Student: What surface does the binder cover on this target, a polymerase nucleotidyl transferase domain-containing protein from Gammaproteobacteria?

Tutor: Mostly the hydrophobic face of a long helix near the C-terminus, plus a neighboring patch of loops, strands and a short helix. All structures and outcomes here are computed, so any statement about binding reflects a predicted interface rather than a measurement.

Student: Here is the target: MDQAALAKRIGEVLREVPGVGSAFLGGSHGRDEADPYSDVDVYVVVANADDVSDVLTRVSQVLQRIAPILFSKTLPNARTINCITDDWLRFDLTVVNGFELAFLTGGKVKPLFDELGLSEPLSKAKPSPSQPTPEALLDIVNEFIRVLGLSVVVQGRNVTS

And the starting binder, our first working design: MKESVVEFLFQIFFYFGTEEETQELYKLLYDPEEFDLEKLFKLVMGVFEEIAESQGDEELLKYLEKIKKLSPEEFFDNLEKFVERIQ

In silico complex, binder last:
């Protein structure tokens, strides 16, 4: 299976999940910057903002309908499921409402389906620096820790000697 | 605190923090009666530790122990400079 087939299958399965109103590709796919090694980042948009927890549970129960799953993990935010297929494709499903989608992506998304009609309002969102994917944000946090940690070590050599 | 740093922290907490941690972040940043820079520092360091632990990265954990010895003011000054550099 390739990334395009995976994304299409994700859309087909998610369309059948109660409480899901729209689904969008984000990350490098949403920015038109994807390559063959990019993750497939999907935003699952709830029809009702109060349903996020229930929809996350329902989505977690249908992962095998998308693909044979080698590994899956719900992130601590209780919103994102990281998945790896048995042929080593990586995809993330993040459950959000429409406001959160706009905030997190800056409108740089591609619809898998859009029953909520969010595509037009999102196309009018102000361009800002794109919201990082969870993976890119993780790399930024790791870099900050290493840079700052190293600076403290260097200063500590000057102070504690 | 600059808006760019606040946005960065909410992005981190949205993906890597718990709902309770994110609500505490909001309270500390936006409730004048609850604002406390030392509590904010501890909260952010707690989430950074969770991130390092989830990756199994002992080197990051060791750096975090040294970073914890900074004053909250020093930490957030460095965070601000870093966030501005990557903008």

What does G17I do to the binder?

Tutor: Predicted affinity falls, so the working design stays. This loop position only grazes the target's Asn77 with either residue, and the contacts don't explain the drop. Perhaps the loop needs glycine's backbone freedom.

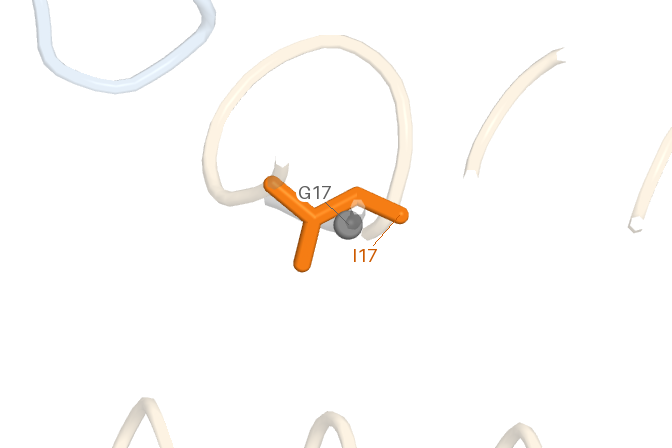
G17I, with no target residue near enough to draw; close-ups show old side chains in gray, new ones in orange and target residues in blue. Here and below, any dashes link polar atoms that lie close in one sampled model; some don't hold up in repeat predictions, and the text doesn't count them.

Student: And I12V?

Tutor: Predicted affinity holds steady, and the mutation is left out. Valine is one carbon smaller, yet from helix 1 it still reaches the target's Leu137 and Val141.

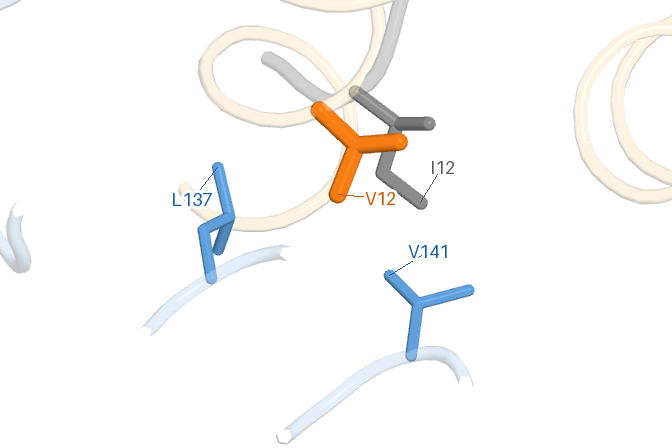
I12V with the target's Leu137 and Val141.

Student: What about F10Y?

Tutor: There is no real change in predicted affinity, so Phe10 stays. In helix 1, it has no lasting contact with the target. Tyrosine rests against the target's Phe103, but that brings no evident benefit here.

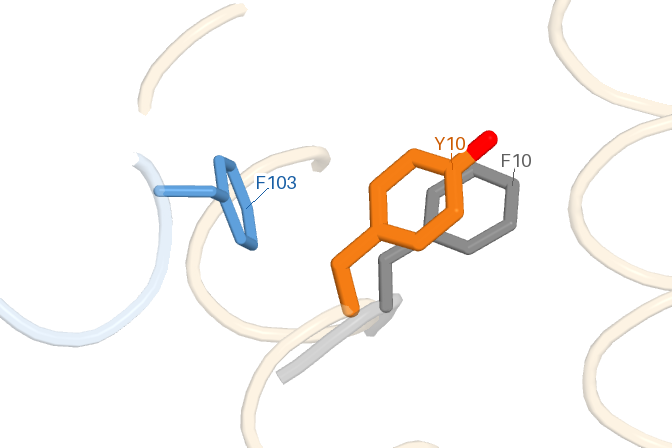
F10Y with the target's Phe103.

Student: How does L60K fare?

Tutor: Predicted affinity falls, and the variant is dropped. Leu60, in helix 4, lies against the target's Asn142, Ile145 and Arg146. Lysine keeps the first two but loses Arg146, plausibly because the positive charges repel.

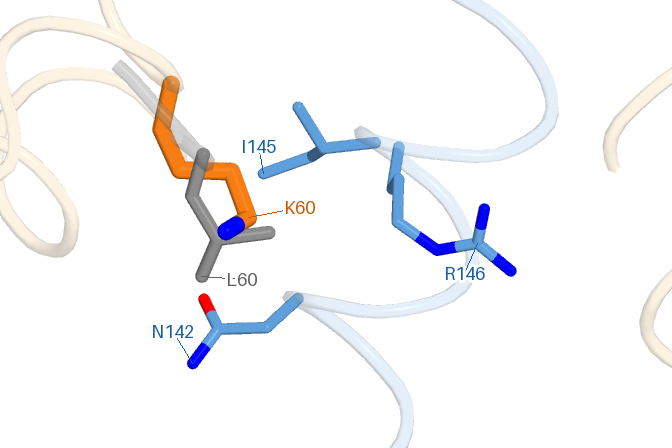
L60K with the target's Asn142, Ile145 and Arg146.

Student: And I12Q+Q87H?

Tutor: With this pair, predicted affinity falls, so neither is kept. Gln12 retains the target's Leu137 and Val141 and hydrogen-bonds to the Leu137 backbone, but the binder's Phe8 loses Leu137. At the binder's tip, His87 gives up a faint contact with the target's Pro129. A polar amide may suit the greasy patch poorly, though neither mutation is isolated.

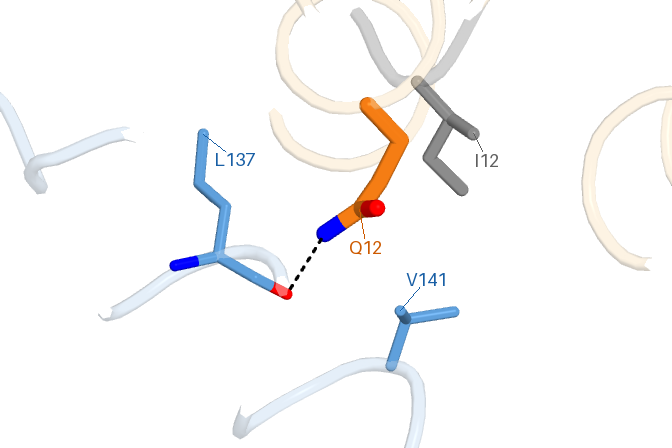
I12Q with the target's Leu137 and Val141.

Student: What happens with Q11E+Y15A+F48Y+F75I?

Tutor: Predicted affinity falls sharply, and the variant is discarded. No reliable bound arrangement emerges, so only the old contacts can guide us. In helix 1, Gln11 hydrogen-bonds to the target's Gln131, and Tyr15 covers its Pro134. Phe48 in helix 3 and Phe75 in helix 5 both meet the target's Phe144 and nearby aliphatic residues. Shrinking two rings while adding a charge and a hydroxyl could disrupt much of this, but no single culprit can be named.

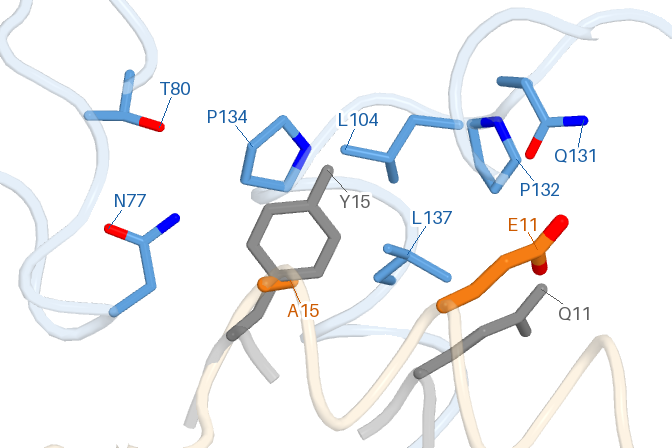
Y15A and Q11E with target residues including Asn77, Gln131, Pro132 and Pro134.

Student: And E7M+Y15W+E19Q+Y63L?

Tutor: Predicted affinity rises, and this becomes the working design. In helix 1, Met7 reaches the target's Phe103, where glutamate had no stable contact. Trp15 keeps the target's Pro134 and adds Leu104, though the backbone hydrogen bond to Asn77 goes. Gln19, in helix 2, now brushes the target's loop from Asn77 to Arg79. Leu63, in helix 4, covers the target's Arg146, Gly149 and Leu150 as tyrosine did. Extra hydrophobic burial is a reasonable explanation, but the credit belongs to the group.

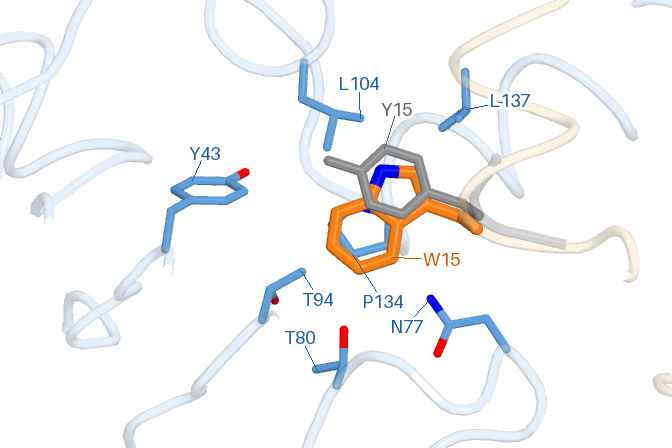
Y15W with target residues including Asn77, Leu104, Pro134 and Leu137.

Student: What does P72A do?

Tutor: It leaves predicted affinity about level and isn't adopted. Neither residue at this helix 5 position holds a contact with the target.

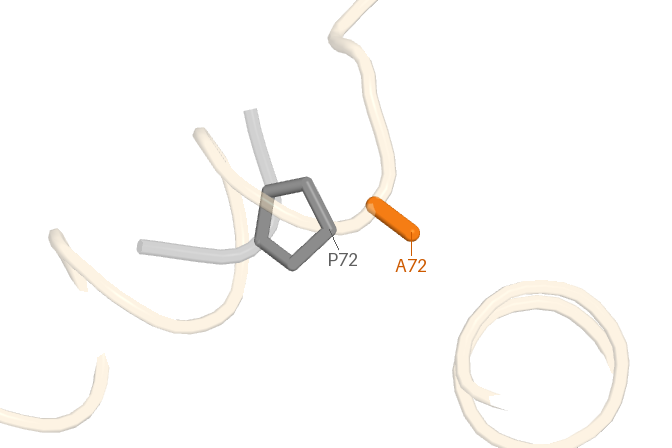
P72A, with no target residue within drawing range.

Student: How about T22L+L60N?

Tutor: Predicted affinity rises, and both join the working design. Leu22, in helix 2, skims the target's Arg79 and Glu100, where threonine had no regular contact. Asn60 keeps only Ile145 of leucine's three target partners. These contacts don't explain the gain. Still, position 60 evidently need not be hydrophobic, which fits the idea that lysine's problem is its charge.

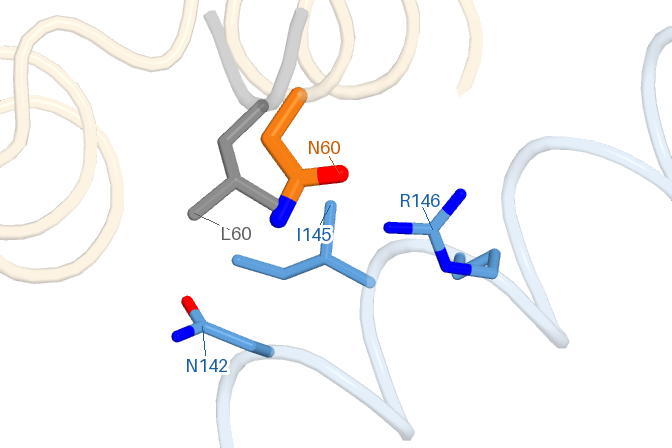
L60N with the target's Asn142, Ile145 and Arg146.

Student: And F8H+L22I+Y26F+Q55R?

Tutor: Here predicted affinity falls, so the working design stands. His8 only grazes the target's Ile140, whereas phenylalanine sits on both Leu137 and Ile140. Ile22 behaves like leucine. Phe26, in helix 2, loses tyrosine's contact with the target's Phe99. Arg55, in helix 3, stays on the target's Leu138 but lacks glutamine's hydrogen bond to Asn142. Any of these losses could contribute.

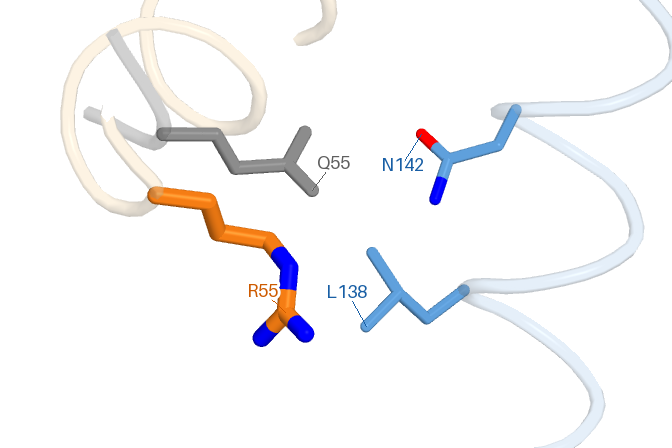
Q55R with the target's Leu138 and Asn142.

Student: What comes of F10H+N78P?

Tutor: Predicted affinity hardly moves, and neither is carried forward. Phe10 by now lies against the target's Phe99 and Phe103, and histidine's flat ring does the same. In helix 5, proline preserves asparagine's contact with the target's Leu148.

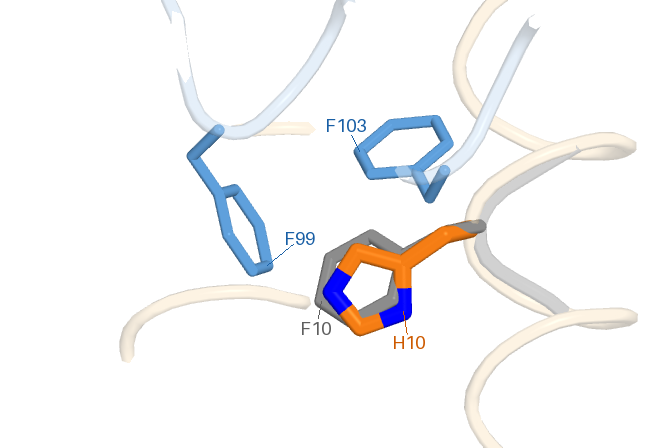
F10H with the target's Phe99 and Phe103.

Student: And Y30E?

Tutor: Predicted affinity rises, so Glu30 enters the working design. Tyr30, in helix 2, rests on the target's Phe99, which glutamate scarcely reaches, while the binder's Asn60 picks up the target's Arg146. That exchange doesn't clearly account for the gain, but the ring at position 30 appears dispensable.

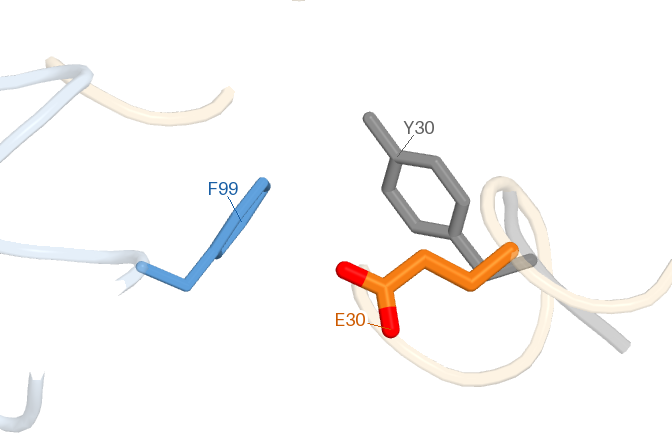
Y30E with the target's Phe99.

Student: What about Q11D+F82L?

Tutor: Predicted affinity falls, and we keep the working design. Gln11 leans on the target's Phe103 and hydrogen-bonds to Gln131, and the shorter, charged aspartate loses both interactions. In helix 5, Leu82 keeps the target's Ile140 and Phe144 but loses Glu143. The binder's Trp15 also lets go of Leu104, and its Ile86 of Ile140. Reduced reach at either mutated position may be responsible.

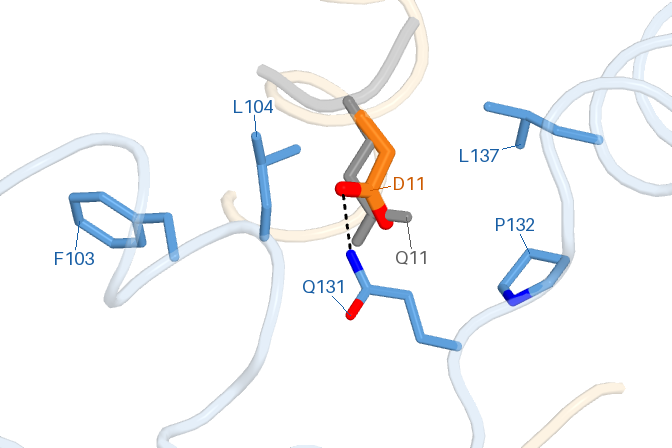
Q11D with target residues including Phe103, Leu104 and Gln131.

Student: And F10Y+I12V together?

Tutor: Predicted affinity rises, making this the working design. Tyr10 keeps the target's Phe99 and Phe103, Val12 keeps Leu137 and Val141, and the binder's Tyr26 gains Phe103. Each mutation alone is neutral in the starting design, so the benefit may come from the pairing or from the changed surroundings.

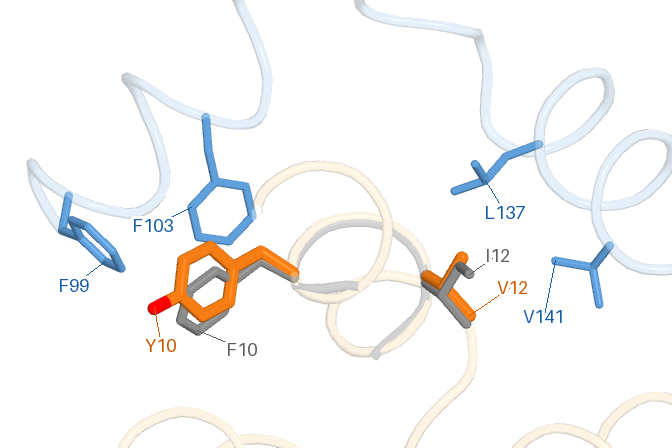
I12V and F10Y with the target's Phe99, Phe103, Leu137 and Val141.

Student: How does L64M+I67L do?

Tutor: Predicted affinity is essentially unchanged, so the pair is set aside. Both helix 4 positions keep the target's Ile145, and position 67 also keeps Leu148 and Gly149. This stretch seems to accept similar hydrophobic shapes.

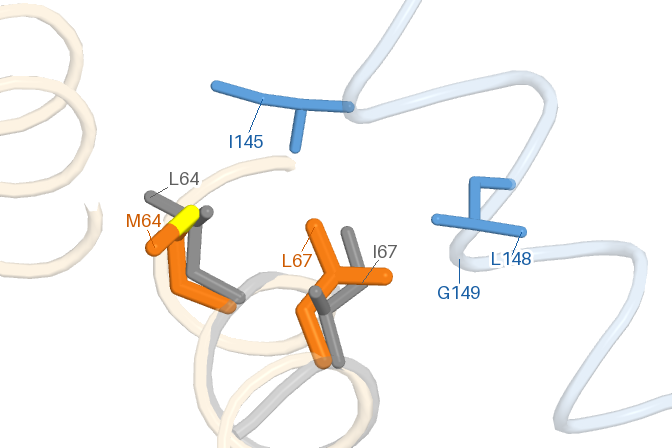
I67L and L64M with the target's Ile145, Leu148 and Gly149.

Student: And F8H+L63R?

Tutor: Predicted affinity stays about the same, and neither is taken up. His8 trades phenylalanine's packing for glancing contacts with the target's Ser130 and Leu137. Arg63 loses the target's Leu150, gains Ile145 and puts a positive charge near Arg146, and the salt bridge from the binder's Asp57 to Arg146 disappears. The contacts don't explain why this costs so little.

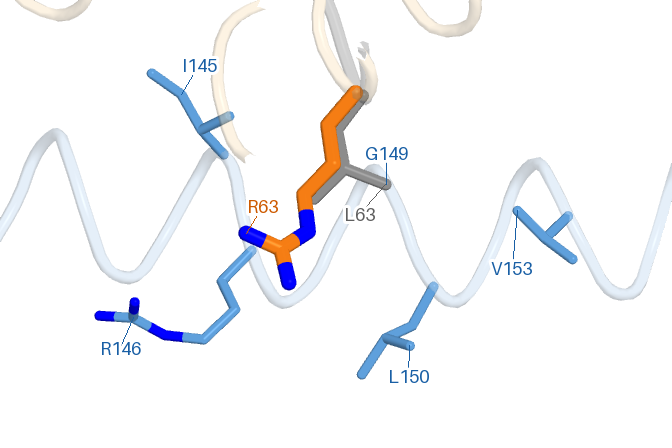
L63R with target residues including Ile145, Arg146, Gly149 and Leu150.

Student: Which design is best overall?

Tutor: The one carrying E7M+F10Y+I12V+Y15W+E19Q+T22L+Y30E+L60N+Y63L. Its predicted affinity is far above the start's, and its interface is modelled with confidence.

Its sequence is: MKESVVMFLYQVFFWFGTQEELQELYKLLEDPEEFDLEKLFKLVMGVFEEIAESQGDEENLKLLEKIKKLSPEEFFDNLEKFVERIQ

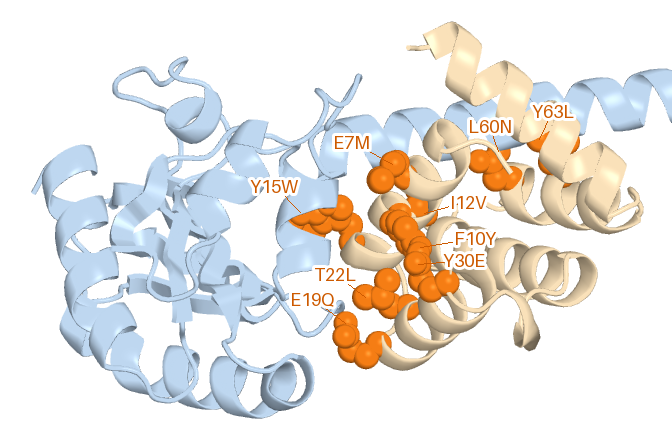
The final complex, with the target pale blue, the binder pale orange and side chains that differ from the start as orange spheres.

Student: So what does this target want from a binder?

Tutor: The predictions favor broad hydrophobic coverage of its long helix. The binder's Val12, Trp15 and Phe16 cover the stretch from Pro134 to Val141, with valine or isoleucine suiting position 12. Its Phe48, Phe75, Leu79 and Phe82 surround the target's Phe144, while aliphatic residues at 64 and 67 cover Ile145. On the neighboring patch, the binder's Met7 and the rings of Tyr10, Phe14 and Tyr26 gather around the target's Phe103.

Neutral amides supply hydrogen bonds in the final model: the binder's Gln11 to the target's Phe103 backbone, Gln19 to Asn77 and Arg79, and Gln55 to Asn142. The predictions also favor glycine over isoleucine at 17, and glutamate over tyrosine at 30.

Avoid lysine at 60, although arginine at 63 is tolerated near the same target residue, Arg146. Be wary too of acids at 11, glutamine at 12, arginine at 55 and smaller side chains at 15, 75 or 82, remembering that the evidence against these comes only from combined mutations.